# Editing a minibinder against a bacterial MmcQ-like protein

Target, a bacterial MmcQ-like protein: MDIEEFRDYCLSLPLTEETTPFDETTLVYKIGGRMYACADMADFGWVAVKCDPDEALRLRERYPEVGEAWHFDKRHWNGIRTDGDLPEAFIREQIRNSYLLVVHRNVTPRSLRDEILRCIEKQGLSE

Starting binder: SQERKLRRLKRIIRKFFRRFGALRNINDLFDFLEEQGVNVEDLDMFLYFISLKVQKLGSLTLKQFESFFDEFFSANPEIQLH

Computed backbone of the complex, before any changes:
Amino acid sequence: MDIEEFRDYCLSLPLTEETTPFDETTLVYKIGGRMYACADMADFGWVAVKCDPDEALRLRERYPEVGEAWHFDKRHWNGIRTDGDLPEAFIREQIRNSYLLVVHRNVTPRSLRDEILRCIEKQGLSE
Amino acid sequence: SQERKLRRLKRIIRKFFRRFGALRNINDLFDFLEEQGVNVEDLDMFLYFISLKVQKLGSLTLKQFESFFDEFFSANPEIQLH
């Protein structure tokens, strides 16, 4: 997966916001004001995504390309190599799972979460 | 209120610096915040910002940390603590 494919996929997710909040090269993707994906566009070789803590450990044990995410807490975030042997579909699945996890678990207030969920339902992102 | 939650977080940060002296490894702060019962998931953006400062400067004193803390939350009022 290259940087343009990464950006295009994130931007396809309903109500997603792309920002560079820390410097000129750190891409942050947010939903409802909460971060769900992060990468460095100047040195694109990994993406950081949220993951259920038990699933994060299982993925790290299974895939050498999945590890701890730099600058993030290790329980809730995985780093995924984009320049290894992982299929693009696998990486997209991790991004989608992070987006949905953040919507359900982290987005507040409940009214904002419910609005986002209605938009997701209309667009059919519930695979 | 958000102001009260930020004051509580600052008190916890001061406890961190009394114990550790300086912030040299962001993982020490992650572990300390969890030990204190802080939900680190509410702080993803802030802790990433701090981690970049530690990487650039090598370490942060309490005074530097509090300056970056005030800078971050002043610039990002939409980020609410639970």

All structures and outcomes here are computed predictions, judged at the binding interface rather than measured.

## Round 1: serine 51 to isoleucine

Ser51, in the binder's third helix, rests against the target's His71 and hydrogen-bonds to it. Set against the starting design, our first baseline, the variant shows inferior predicted binding.

Ile51 still touches His71 but has no hydroxyl to bond with, and the binder's Phe30 and Leu52 lose contact with that histidine. A polar partner seems to suit His71 better than hydrocarbon bulk.

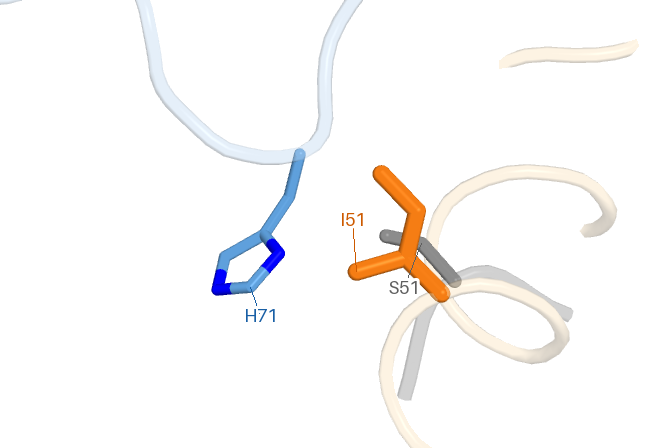
Serine 51 to isoleucine beside His71, with the old side chain gray, the new one orange and the target blue. The close-ups each come from a single predicted structure, whose polar contacts are dashed; the text goes by what most predictions agree on, which may be fewer bonds.

## Round 2: glutamate 41 to aspartate

Glu41, also in helix 3, forms salt bridges with the target's Lys50 and Arg105, touches His76, and hydrogen-bonds to Asn106 and, through backbone, Arg34. The aspartate variant is predicted to be a weaker binder than the baseline.

Asp41 retains only the Lys50 bridge and the His76 contact. The charge is the same, but a side chain one carbon shorter probably cannot span all these partners.

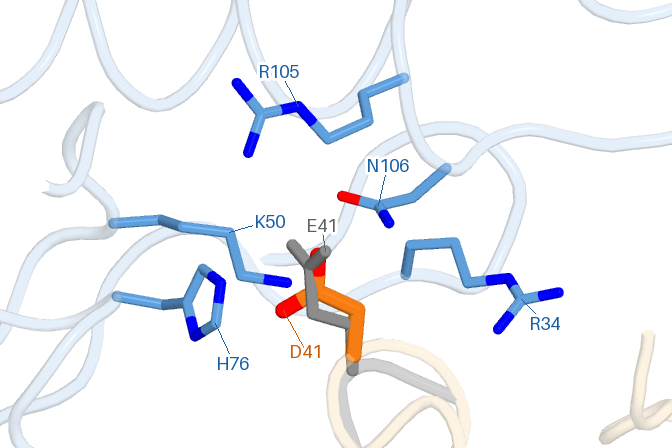
Glutamate 41 to aspartate, with the target's Arg34, Lys50, His76, Arg105 and Asn106.

## Round 3: leucine 47 to histidine and phenylalanine 49 to leucine

Both positions lie in helix 3. Leu47 has no lasting contact with the target, while Phe49 leans on its Phe22. With both edits, the binder's modelled hold is tighter, and this design becomes the baseline.

His47 settles against the target's Phe72 and Asp73, and Leu49 still meets Phe22. The binder's Phe30 leaves the His71–Asp73 loop, while its Asp44, Glu78 and Gln80 gain polar links to Trp77, Lys30 and Arg34, respectively. Histidine's polar ring plausibly suits a surface that is part aromatic and part charged, but neither edit is tested alone.

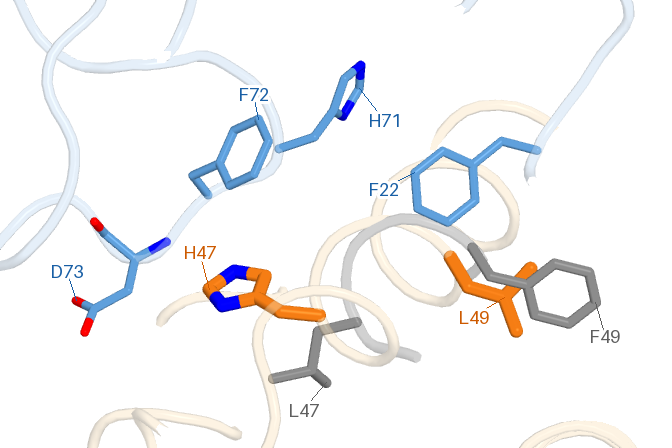
Leucine 47 to histidine and phenylalanine 49 to leucine, with the target's Phe22, His71, Phe72 and Asp73.

## Round 4: glutamate 41 to isoleucine

In the new baseline, Glu41 still engages the target's Lys50, His76, Arg105 and Asn106. The isoleucine form is predicted to grip much less tightly.

Ile41 touches only Asn106. Both salt bridges and the hydrogen bond are gone, which likely leaves this basic, polar patch with nothing to complement it.

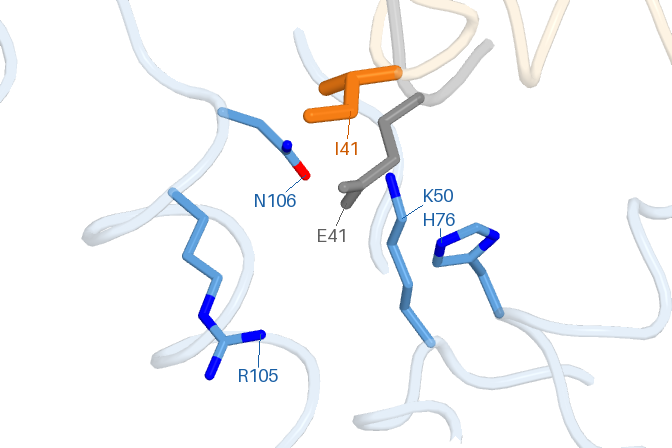
Glutamate 41 to isoleucine, with the target's Lys50, His76, Arg105 and Asn106.

## Round 5: aspartate 42 to lysine

Asp42, in helix 3, forms a salt bridge with the target's Arg34. The edit is expected to weaken the complex greatly.

Lys42 puts a positive charge near that arginine, and the binder's neighboring Glu41 loses Lys50 and His76. Repulsion probably unsettles this whole stretch of the helix.

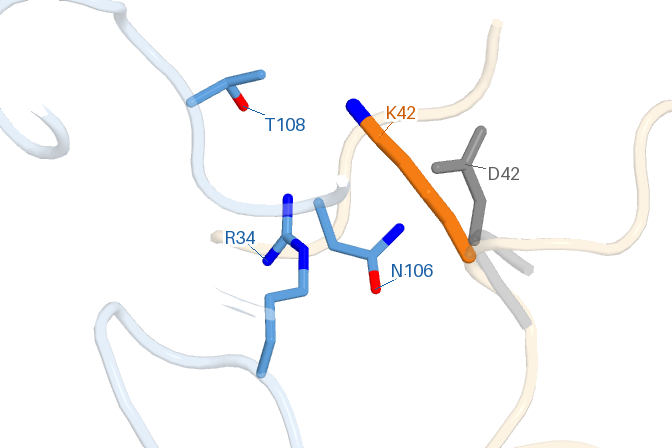
Aspartate 42 to lysine, with the target's Arg34, Asn106 and Thr108.

## Round 6: aspartate 44 to arginine

Asp44, in helix 3, pairs with the target's Lys50 and both touches and hydrogen-bonds to Trp77. In predicted binding, the variant underperforms the baseline.

The binder adopts a different pose, with Arg44 near another positive charge, the target's Lys74. A long, basic side chain seems unable to take over the acid's role in anchoring the original arrangement.

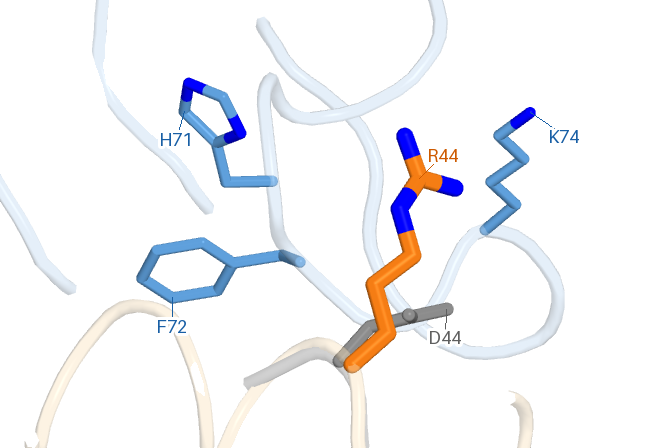
Aspartate 44 to arginine, with the old binder laid onto the new pose and the target's His71, Phe72 and Lys74.

## Round 7: glutamate 34 to tyrosine

Glu34, in the binder's second helix, forms a salt bridge with the target's Arg75. Compared with the baseline, the variant has superior predicted binding, and the edit is carried forward.

Tyr34 lies against Arg75. The binder's Asp31 gains a salt bridge with the target's Lys74, while its Glu78 loses the one with Lys30. Aromatic rings pair well with arginine's flat, charged end, and this may, together with the new bridge, outweigh the lost ones.

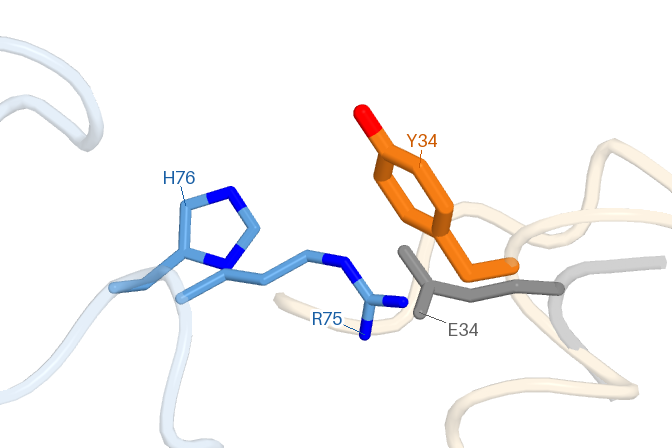
Glutamate 34 to tyrosine, with the target's Arg75 and His76.

## Round 8: serine 51 to glycine

Ser51 still touches and hydrogen-bonds to the target's His71. The glycine variant is predicted to bind more weakly than the baseline.

Gly51 hardly reaches His71. The binder's His47 and Tyr48 pick up contacts, but its His82 slips off the target's Asn106 and Thr108. As with isoleucine, the missing hydrogen bond is a likely cost, and glycine may also loosen the helix.

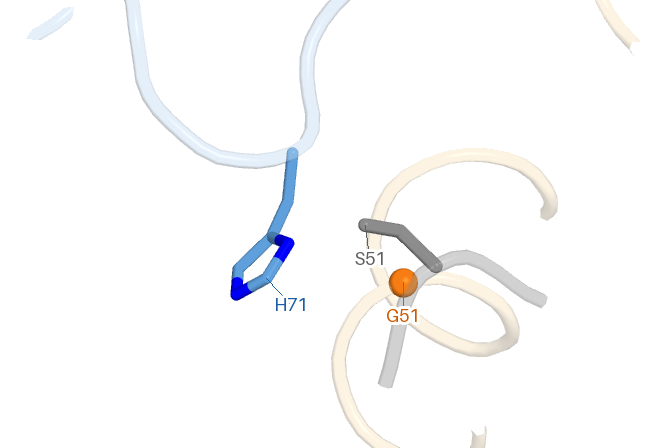
Serine 51 to glycine, with the target's His71.

## Round 9: glutamate 41 to lysine and leucine 49 to tyrosine

Glu41 sits among the target's Lys50, His76, Arg105 and Asn106, and Leu49 rests on Phe22. These edits make the computed hold on the target far looser.

Lys41 only grazes Lys50, His76 and Asn106, and Tyr49 scarcely meets Phe22. The binder's tail also loses links to Arg34 and Asn106. Charge reversal at a basic patch is the likelier culprit, given rounds 2 and 4, though the tyrosine's share is unknown.

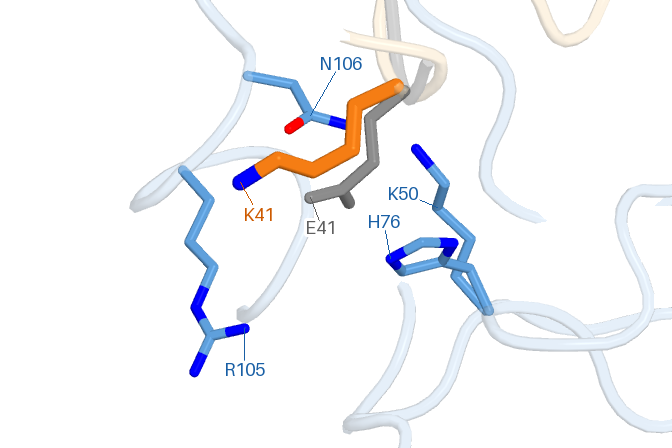
Glutamate 41 to lysine, with the target's Lys50, His76, Arg105 and Asn106.

## Round 10: tyrosine 48 to asparagine

Tyr48, in helix 3, nestles among the target's Phe22, His71 and Phe72. The asparagine form grips much less tightly in the prediction.

Asn48 still touches both phenylalanines and makes a backbone-to-backbone hydrogen bond with His71, which also gains a bond from the binder's Gln55. Even so, a small amide probably fills this aromatic site too poorly to replace the ring.

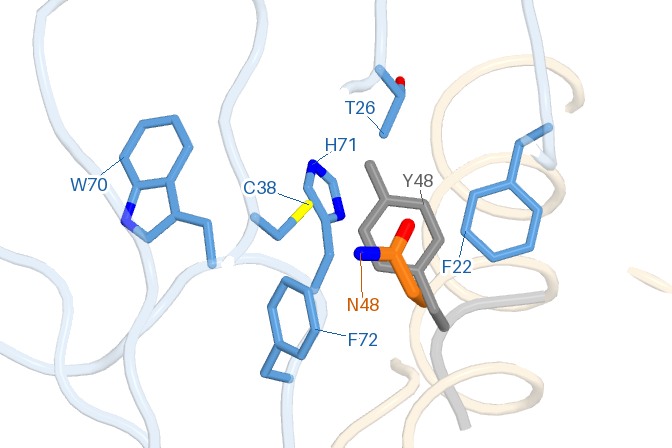
Tyrosine 48 to asparagine, with the target's Phe22, Thr26, Cys38, Trp70, His71 and Phe72.

## Round 11: methionine 45 to glutamine

Met45, in helix 3, lies against the target's Pro21, Phe22, Lys30 and Met35. The edit is expected to strengthen the complex, and it joins the baseline.

Gln45 gives up Pro21 but keeps Phe22 and Met35, and it hydrogen-bonds to Lys30. Glutamine appears long enough to cover the nonpolar surface while offering the lysine a polar tip.

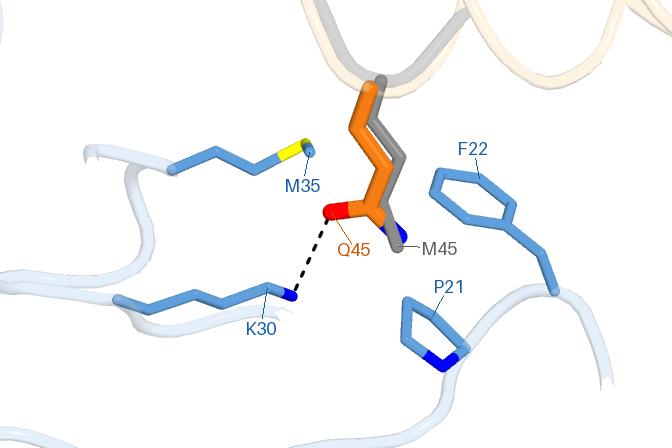
Methionine 45 to glutamine, with the target's Pro21, Phe22, Lys30 and Met35.

## Round 12: histidine 47 to valine and tyrosine 48 to leucine

His47 touches the target's Phe72 and Asp73 and hydrogen-bonds to the Asp73 backbone. Tyr48 contacts Phe22, His71 and Phe72, with a backbone bond to His71. The pair falls far short of the baseline in predicted binding.

Val47 merely brushes His71. Leu48 keeps the ring's neighbors and adds Met35, but loses the backbone bond. The binder's Phe30 returns to Phe72 and Asp73, apparently without making up for the two lost rings and their bonds. The cost cannot be divided between the edits.

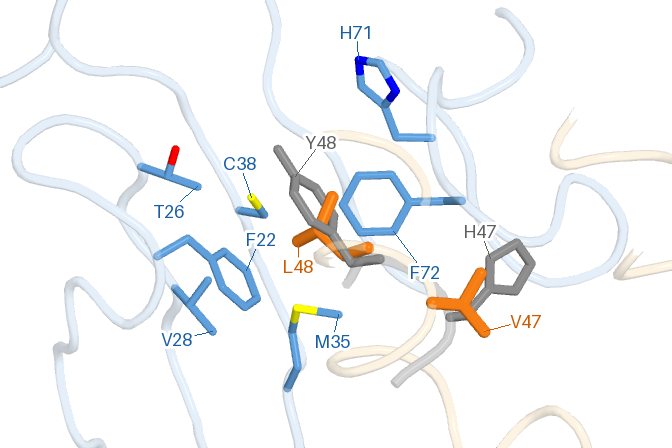
Histidine 47 to valine and tyrosine 48 to leucine, with the target's Phe22, Thr26, Val28, Met35, Cys38, His71 and Phe72.

## Round 13: serine 51 to glutamate

Ser51 retains its contact and hydrogen bond with the target's His71. The variant's predicted binding is about the same as the baseline's, so serine stays.

Glu51 preserves both interactions, although the binder's Leu52 loses touch with His71. Taken with isoleucine and glycine, this suggests that hydrogen bonding matters more here than size.

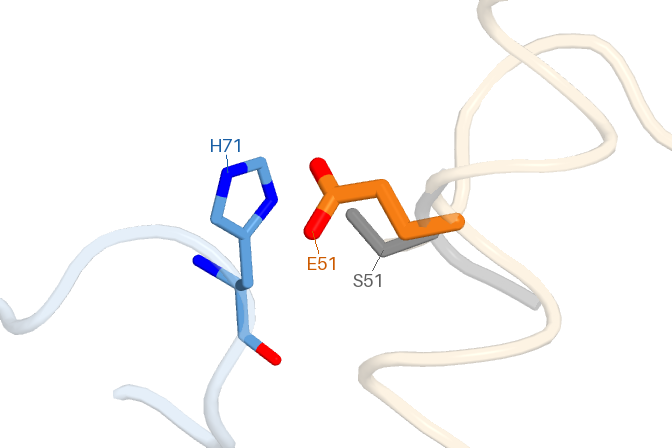
Serine 51 to glutamate, with the target's His71.

## Round 14: glutamate 41 to arginine and glutamine 45 to aspartate

Glu41 bridges to the target's Lys50, bonds to Asn106 and touches His76. Gln45 contacts Phe22 and Met35 and bonds to Lys30. The doubly edited design is predicted to be a much weaker binder.

Arg41 makes only backbone hydrogen bonds, with Lys50 and Asn106. Asp45 forms a salt bridge with Lys30 and keeps Met35 but loses Phe22, and the binder's tail sheds bonds to Arg34, Arg105 and Thr108. Losing the acid at 41 fits the earlier pattern, though the shorter residue at 45 may contribute.

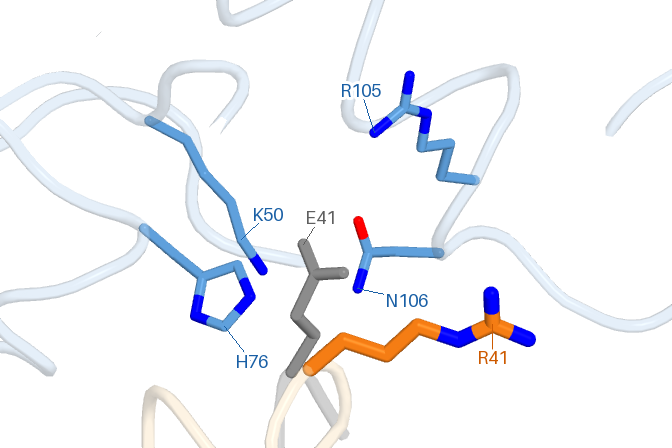
Glutamate 41 to arginine, with the target's Lys50, His76, Arg105 and Asn106.

## Round 15: tyrosine 48 to arginine

Tyr48 occupies the site formed by the target's Phe22, His71 and Phe72. With arginine there, the modelled hold is far looser.

No reliable pose emerges, so new contacts cannot be described. Placing a flexible, charged side chain in a largely nonpolar site is a plausible cause.

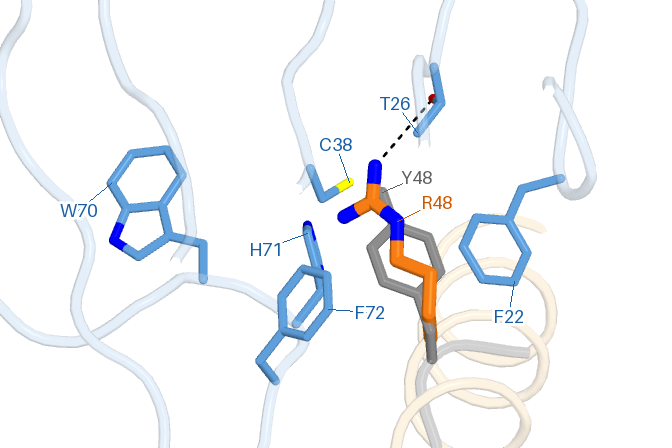
Tyrosine 48 to arginine, with the target's Phe22, Thr26, Cys38, Trp70, His71 and Phe72.

## Round 16: glutamine 45 to methionine and histidine 47 to phenylalanine

Gln45 touches the target's Phe22 and Met35 and bonds to Lys30, while His47 lies on Phe72 and Asp73 and bonds to the latter's backbone. This form is expected to grip much less tightly than the baseline.

Met45 contacts Pro21, Lys30 and Met35 without the hydrogen bond, and Phe47 only skims His71. Round 11 already shows a predicted cost for methionine. The larger drop here suggests that phenylalanine adds to it, perhaps because its ring cannot bond to Asp73.

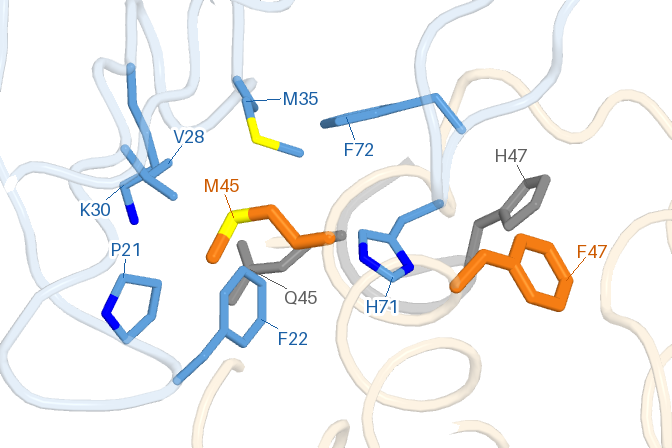
Glutamine 45 to methionine and histidine 47 to phenylalanine, with the target's Pro21, Phe22, Val28, Lys30, Met35, His71 and Phe72.

## Round 17: phenylalanine 30 to tyrosine and glutamine 45 to serine

The binder's Phe30, in helix 2, only grazes the target's Arg75, while Gln45 engages Phe22, Lys30 and Met35. In predicted binding, the pair trails the baseline by a wide margin.

Tyr30 remains just as marginal. Ser45 scarcely reaches Phe22 or Met35 and makes no bond to Lys30. Serine's short reach is the likelier cause, although neither edit is isolated.

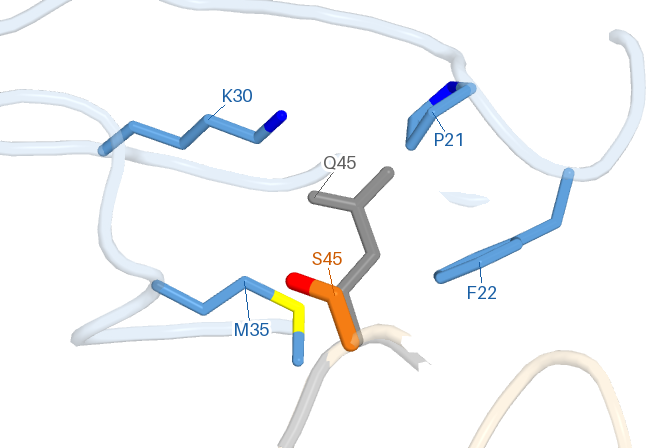
Glutamine 45 to serine, with the target's Pro21, Phe22, Lys30 and Met35.

## The final design

The best design is the baseline from round 11, which carries Tyr34, Gln45, His47 and Leu49. It is predicted to bind far better than the starting design, with a confidently modelled interface.

Final binder: SQERKLRRLKRIIRKFFRRFGALRNINDLFDFLYEQGVNVEDLDQFHYLISLKVQKLGSLTLKQFESFFDEFFSANPEIQLH

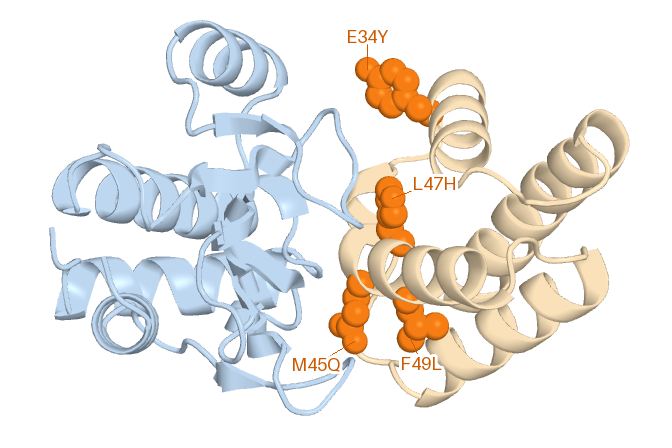
The final complex, with the target pale blue, the binder pale orange and the side chains that differ from the start as orange spheres.

## What this target wants from a binder

The predictions favor an interface built on the binder's third helix, with acids facing the target's basic residues: Glu41 and Asp44 at Lys50, and Asp42 at Arg34. Position 41 appears to need glutamate's length as well as its charge.

Further along, they favor tyrosine at binder position 48, among the target's Phe22, His71 and Phe72. Around it belong side chains that both pack and hydrogen-bond: glutamine at 45 for Lys30, serine or glutamate at 51 for His71, and probably histidine at 47 for Asp73, though that position is only tested in paired edits. In helix 2, Tyr34 is favored against the target's Arg75. The binder's Asp31 and its tail residues Gln80 and His82 add contacts but are never edited.

The predictions disfavor positive charges at binder positions 41, 42, 44 and 48, shortening Glu41, giving up the ring at 48, and replacing the hydrogen-bonding side chains at 41, 45 and 51 with nonpolar ones.